Interviewer: The target is G-protein-signaling modulator 2-like from Acropora, possibly a single domain of it: MDDQKFISHGRDFYLLDDFKKAIEYQEKQLKTAIEIGDRDGEGKAYGNLGNAYHSLGEYRKATEYFEKALKTAMEIGDRRGEGEAYGNLGNVNDSLGDSQKAIEYHEKHLKIAIEVGNFDGEGKPMETSVMLTNQLVTIGKPMSIMKKR

The starting nanobody, numbered sequentially rather than by an antibody scheme, is: QVQLVESGGGLVQAGDSLRLSCAASGRTSSLHVDGWFRQALGKEREFVAVISWTGDVTYYTDSVKGRFTISRDNAKNTVYLQMNSLKPEDTAVYYCARGSYSSLSVGNVFRSFDYWGQGTQVTVSS

All structures and effects here are model predictions, untested by experiment.

Is the T54→M mutant, in CDR2, a poorer binder than our starting reference?

Designer: Yes, it is predicted to be far poorer. T54 rests against target E107 and forms a backbone hydrogen bond with it. The mutant cannot be placed reliably, perhaps because methionine is too long for this polar spot. T54 stays.

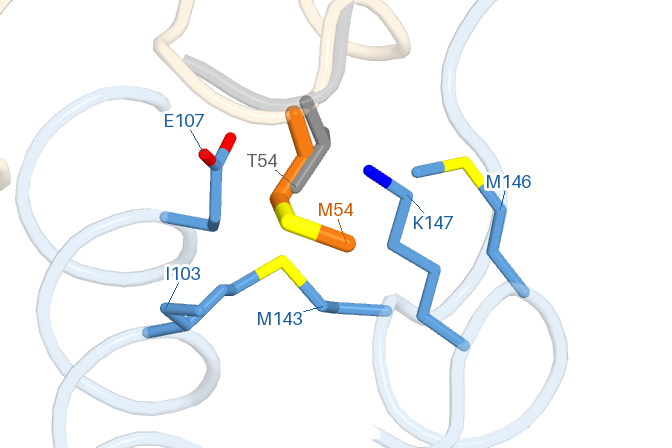
T54→M on the reference pose near target I103 and E107, with the old side chain gray, the new one orange and target residues blue. Each close-up shows one of several predicted models, with close polar atoms joined by dashes; the text goes by what most predictions agree on, which may be fewer bonds.

Interviewer: Do W53→L and D56→G in CDR2, with F110→Y in CDR3, strengthen binding?

Designer: Yes, predicted binding strengthens, making this the reference. The pose shifts, but leucine meets target I103 as tryptophan did. Positions 56 and 110 had no stable partners; now G56 grazes target E107 and Y110 lies against target P125 and M126. Removing an acid near that glutamate may help, though no mutation can be credited alone.

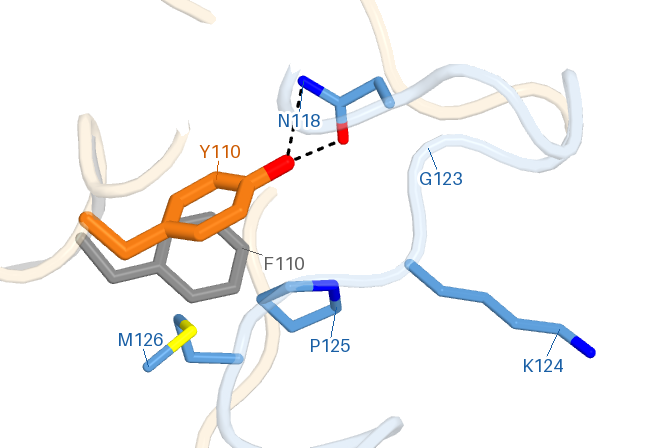
F110→Y near target K124, P125 and M126, with the old binder overlaid on the new pose.

Interviewer: Does V33→A in CDR1, with S100→D, Y110→F and R111→K in CDR3, raise, lower or preserve binding?

Designer: It raises predicted binding, and all four carry forward. Binder K111 reaches target S129 and T133, where arginine had no lasting contact. However, A33 only brushes target L110, D100 remains unengaged, and F110 gives up the tyrosine's contacts. In the shifted pose, binder Y101 loses target L110, and binder L104 loses target H109 and L110. The contacts don't readily explain the gain.

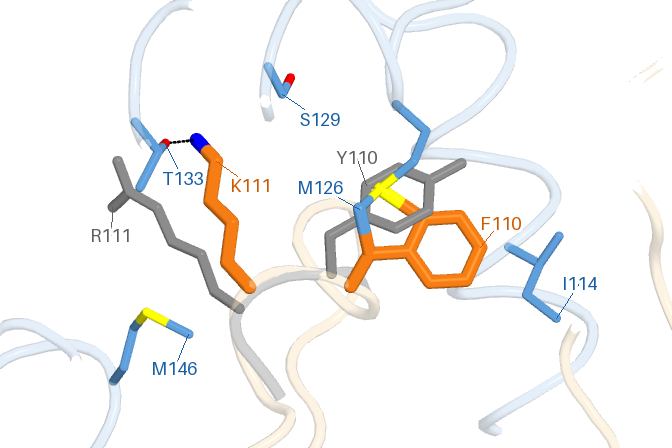
R111→K and Y110→F on the new pose, with target M126, S129 and T133.

Interviewer: What happens to binding with G99→I in CDR3?

Designer: It is expected to go up, so I99 joins the reference. Neither residue holds the target directly, but the pose shifts and binder L104 settles against target H109, L110 and A113. Replacing flexible glycine with a branched side chain may support a useful loop shape.

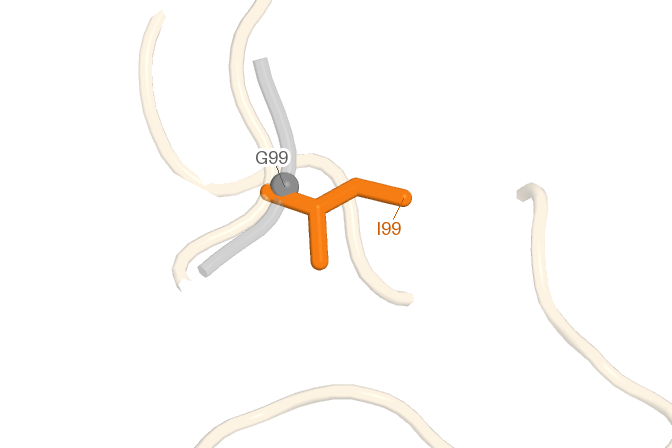
G99→I, with no target residue close enough to draw.

Interviewer: Is the CDR3 mutant with L104→N, G107→Y and F113→E a poorer binder?

Designer: Yes, far poorer in the prediction, with no dependable bound structure. In the reference, L104 covers target H109, L110 and A113, G107 skims target R80, and F113 has no stable partner. Polar asparagine may suit that largely nonpolar patch badly, or tyrosine may crowd the loop, but the effects cannot be separated.

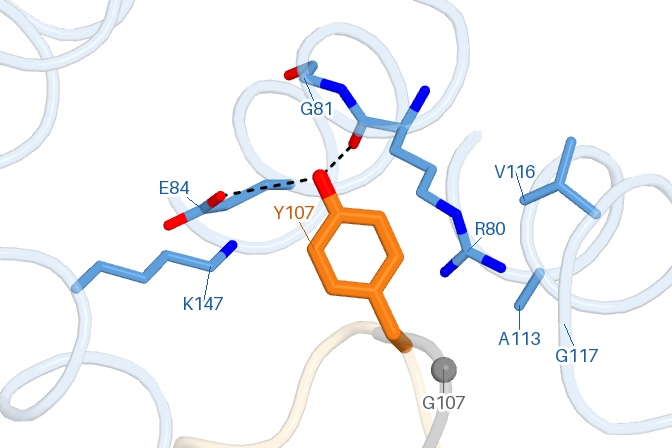
G107→Y near target R80, E84, V116 and G117.

Interviewer: Do S102→N, L104→V, S112→N and F113→Q, all in CDR3, strengthen binding?

Designer: No, modelled binding gets much weaker. The shorter valine keeps target H109 but loses L110 and A113. Position 102 still grazes target N91, while 112 and 113 remain unengaged. As the pose shifts, binder L31 gains target D94 and binder Y101 loses its hydrogen bond to target E107. Reduced nonpolar coverage may contribute.

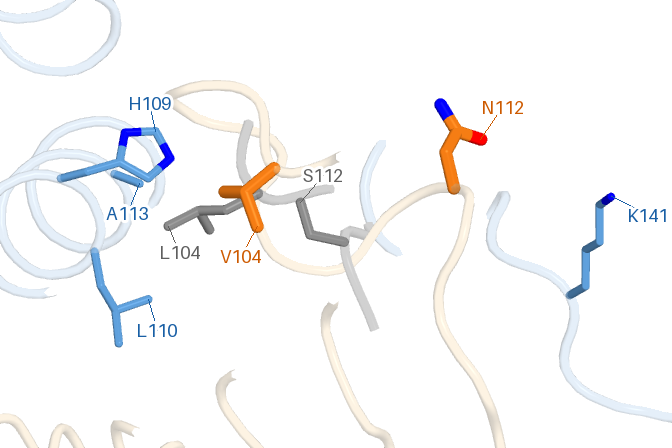
L104→V and S112→N with target H109, L110 and A113.

Interviewer: Does L31→P in CDR1, with L104→R, S112→T and D114→G in CDR3, raise, lower or preserve binding?

Designer: It lowers predicted binding sharply, and the nanobody sits differently. Arginine leaves leucine's patch to hydrogen-bond with target S55, possibly because its charge is costly to bury. Position 31 trades target A102 and I103 for D94 and H106, T112 picks up target K124, and G114 stays without a partner.

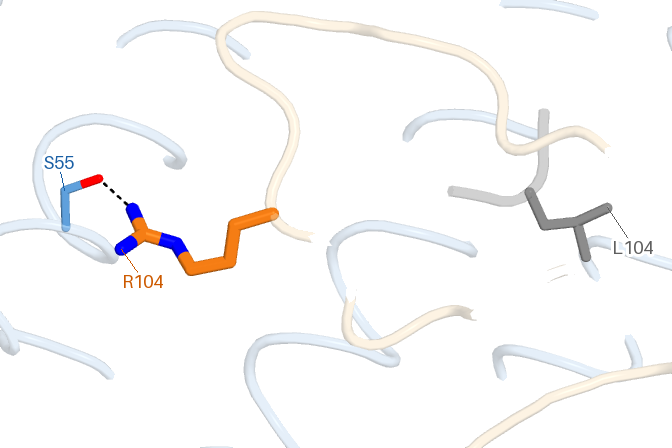
L104→R with target S55, the old binder overlaid on the new pose.

Interviewer: What happens with V57→K in CDR2, plus Y101→E, F110→M and F113→W in CDR3?

Designer: Binding is expected to fall steeply, and no reliable placement emerges. In the reference, V57 touches target L110 and K111; Y101 touches target H106 and L110 and hydrogen-bonds to E107; F110 meets target L132. The mutant could put lysine beside lysine and glutamate beside glutamate, so repulsion is plausible.

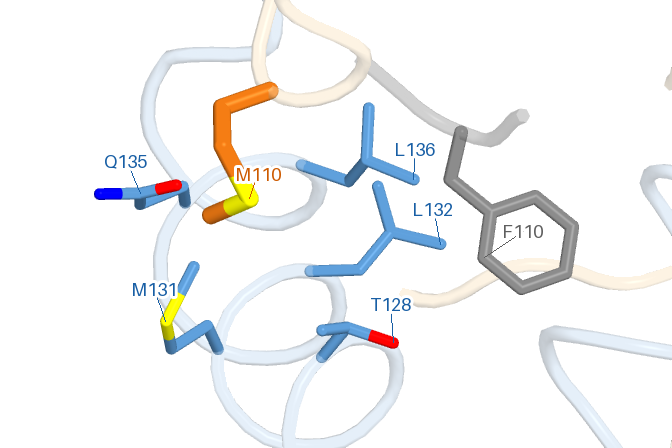
F110→M on the reference pose near target M131, L132 and Q135.

Interviewer: Is the L53→R mutant, in CDR2, a poorer binder?

Designer: No, it is predicted to be about equivalent, so L53 stays. Arginine retains the contact with target I103 and the backbone hydrogen bond to target E107. Its long hydrocarbon stem can probably stand in for leucine.

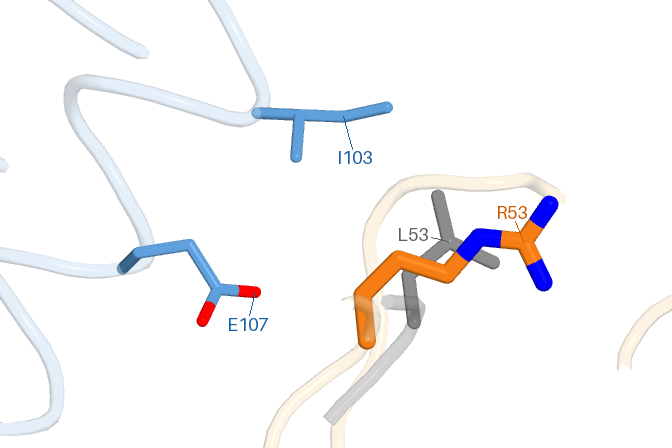
L53→R beside target I103 and E107.

Interviewer: Does L104→I in CDR3 strengthen binding?

Designer: No, computed binding stays about the same, and the reference keeps leucine. Isoleucine holds target H109 and L110 but loses A113. With the shift, binder V106 takes over that alanine and binder V109 gains target I114, which may compensate.

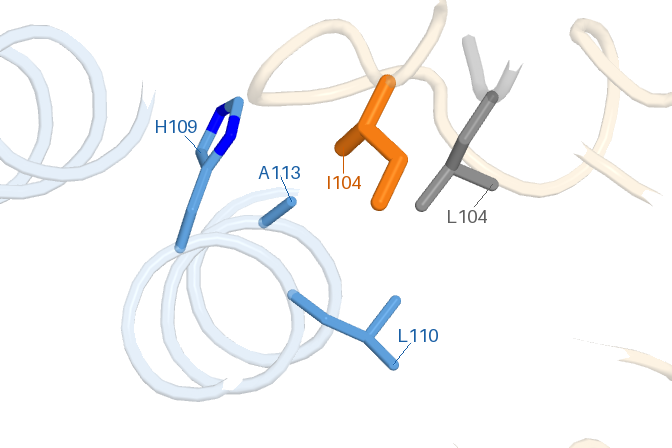
L104→I beside target H109, L110 and A113.

Interviewer: Do V57→L and Y59→M in CDR2, with F113→H and Y115→H in CDR3, raise, lower or preserve binding?

Designer: They lower predicted binding greatly. Position 57 keeps target L110 but trades K111 for E107, while M59 adds target K111 to the existing I114 contact. Neither histidine engages. Binder L53 loses both target I103 and its backbone bond to E107, suggesting that CDR2 is displaced.

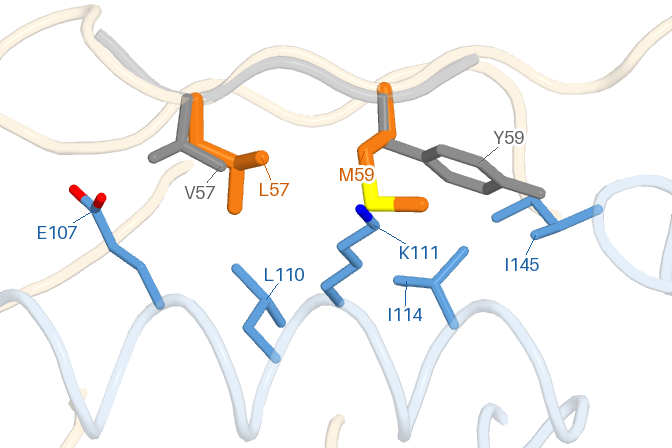
Y59→M and V57→L on the new pose, with target E107, L110, K111 and I114.

Interviewer: What happens with Y101→L in CDR3?

Designer: Predicted binding stays put, and so does the reference. Leucine covers target H106 and L110 as tyrosine did, but its side chain cannot hydrogen-bond to E107. New backbone bonds, from binder S102 to target N91 and binder L104 to target H109, may offset that loss.

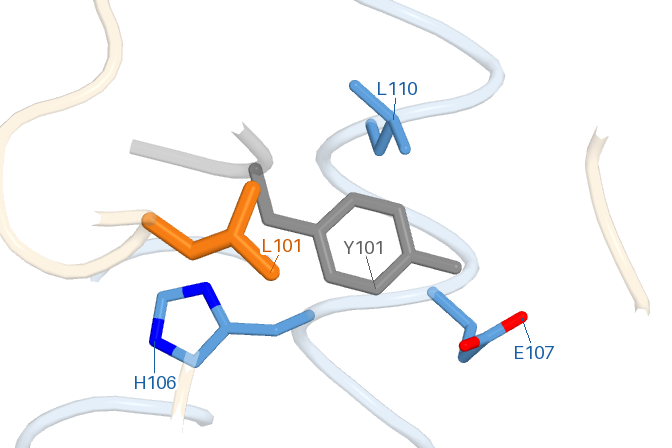
Y101→L beside target H106, E107 and L110.

Interviewer: Is the CDR3 mutant with S105→I, K111→Y and D114→E a poorer binder?

Designer: Yes, much poorer as modelled, and in a different pose. Position 111 leaves target Q135 to lie against H109 and L110, hydrogen-bonding to the histidine. Position 105 loses its faint contact with target A113, and 114 stays unengaged. Tyrosine may compete for the patch that binder L104 normally occupies.

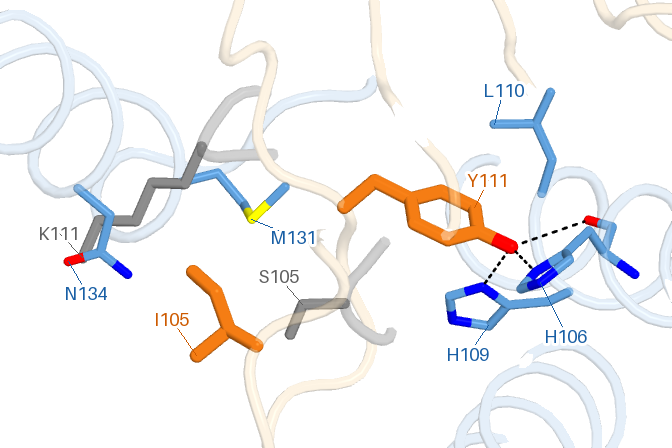
K111→Y and S105→I on the new pose, with target H106, H109 and L110.

Interviewer: Do Y101→L, N108→M and K111→Y in CDR3 strengthen binding?

Designer: No, predicted binding gets far weaker. Y111 occupies target H109, L110 and A113, and binder L104 loses the latter two. L101 keeps only target H106, position 108 moves from grazing target T128 to grazing E84 and H109, and binder L53 loses its backbone bond. Since Y101→L alone is tolerated, competition from tyrosine is again plausible, though never isolated.

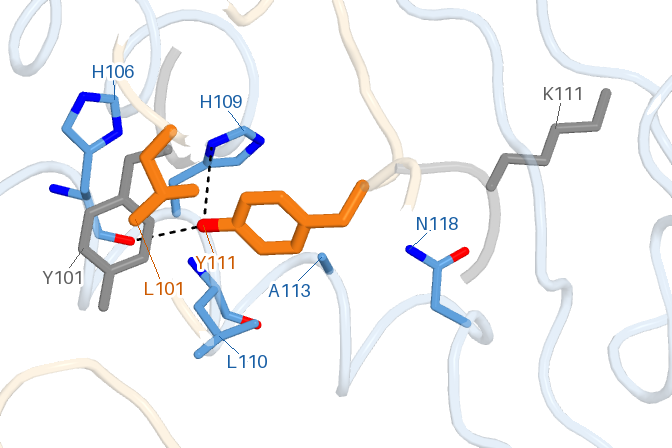
K111→Y and Y101→L on the new pose, with target H106, H109, L110 and A113.

Interviewer: Does Y59→S in CDR2, with V106→I and Y115→H in CDR3, raise, lower or preserve binding?

Designer: It preserves predicted binding, leaving the reference unchanged. Serine still meets target I114, and H115 has no stable partner. Isoleucine keeps target R80 and G83, loses V116, and adds E84, H109, I112 and A113. That broader contact brings no evident gain in this combination.

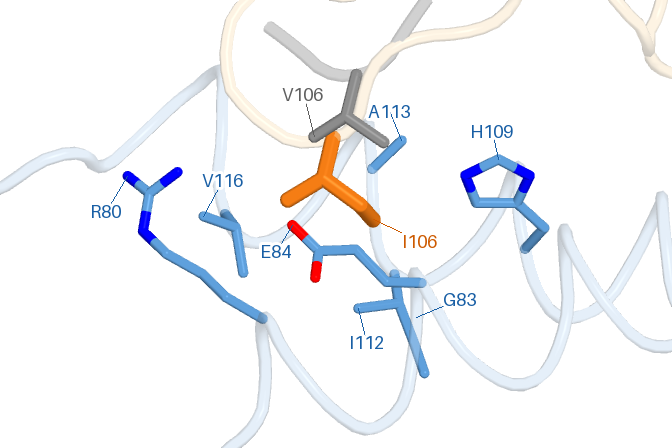
V106→I among target R80, G83, E84, H109, I112, A113 and V116.

Interviewer: What happens with V57→D in CDR2, plus V106→Q, K111→N and Y115→E in CDR3?

Designer: Binding is expected to go down. Aspartate gives up valine's contacts with target L110 and K111 and brings negative charge near target E107, which loses its hydrogen bond with binder S52. Q106 exchanges target R80, G83 and V116 for E84, N111 loses target Q135, and E115 remains unengaged. Repulsion and lost nonpolar contact may both matter.

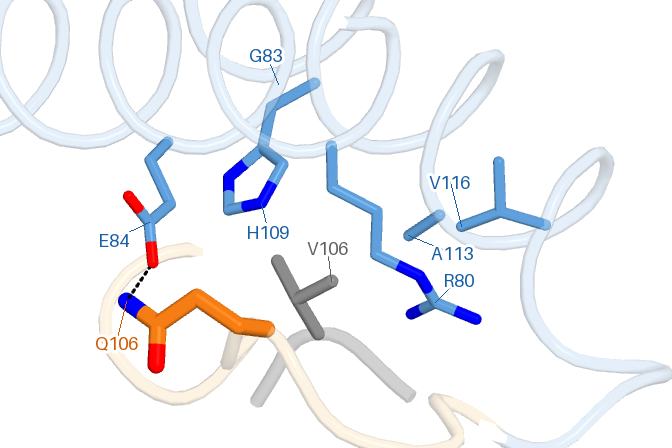
V106→Q near target R80, G83, E84 and V116.

Interviewer: Is the mutant with L31→I in CDR1, G56→Y in CDR2 and G107→I in CDR3 a poorer binder?

Designer: Yes, it is predicted to be poorer. I31 adds target H106 to A102 and I103, but Y56 only skims target E107, and I107 only brushes target R80, G117 and N118. Binder Y101 loses its hydrogen bond, and binder V106 trades target V116 for H109. Replacing the glycines may strain the loops for little return.

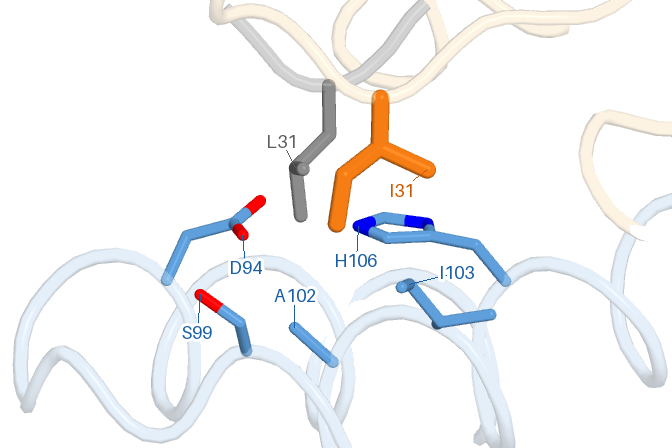
L31→I near target A102, I103 and H106.

Interviewer: Does S112→D in CDR3 strengthen binding?

Designer: Yes, predicted binding strengthens, and this becomes the reference. The pose is different, yet neither serine nor aspartate makes a lasting target contact. The effect may be indirect; contacts at this position don't explain it.

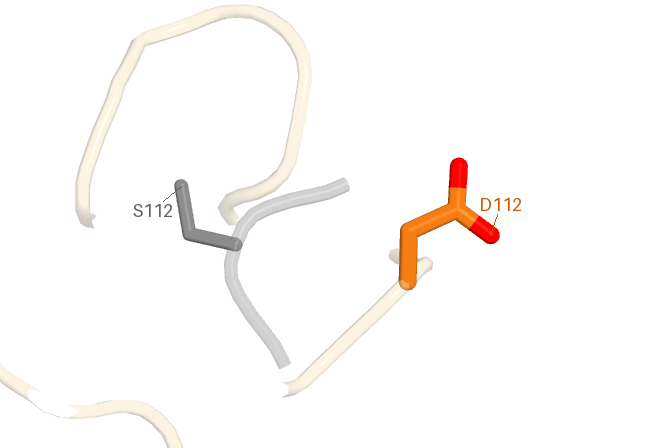
S112→D with the old binder overlaid on the new pose and no target residue close enough to draw.

Interviewer: Which design is best overall?

Designer: That one, which carries V33→A, W53→L, D56→G, G99→I, S100→D, R111→K and S112→D. It is predicted to bind far better than the start, with a confidently modelled interface.

Its sequence is: QVQLVESGGGLVQAGDSLRLSCAASGRTSSLHADGWFRQALGKEREFVAVISLTGGVTYYTDSVKGRFTISRDNAKNTVYLQMNSLKPEDTAVYYCARIDYSSLSVGNVFKDFDYWGQGTQVTVSS

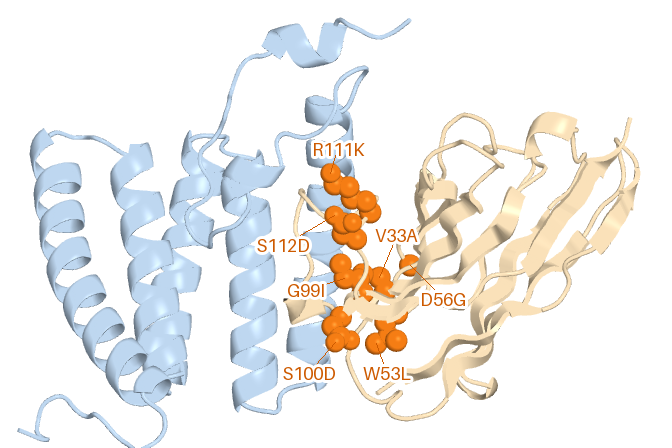
The final complex, with the target pale blue, the binder pale orange and side chains that differ from the start as orange spheres.

Interviewer: What does this target want from a binder?

Designer: The predictions favor hydrogen bonds around target E107, with nonpolar contact along the surrounding helical surface. Binder S52, T54, Y101 and the backbone at 53 supply those bonds. Small, polar threonine is favored over methionine at 54, whereas 53 tolerates arginine and 101 tolerates leucine.

For nonpolar contact, binder L31 and L53 cover target I103, V57 covers target L110 and K111, and leucine or isoleucine at 104 covers target H109 and L110. Valine or isoleucine suits 106, beside target R80 and A113. Binder Y59, V109 and F110 gather around target I114, with Y59 also hydrogen-bonding to target N118. Binder I99 and D112 are each favored despite lacking stable target contacts.

The predictions caution against charge at binder position 57, an acid at 101, shorter or polar residues at 104, bulk at 107 and tyrosine at 111. Each of those warnings comes from combined mutations, so each remains an inference.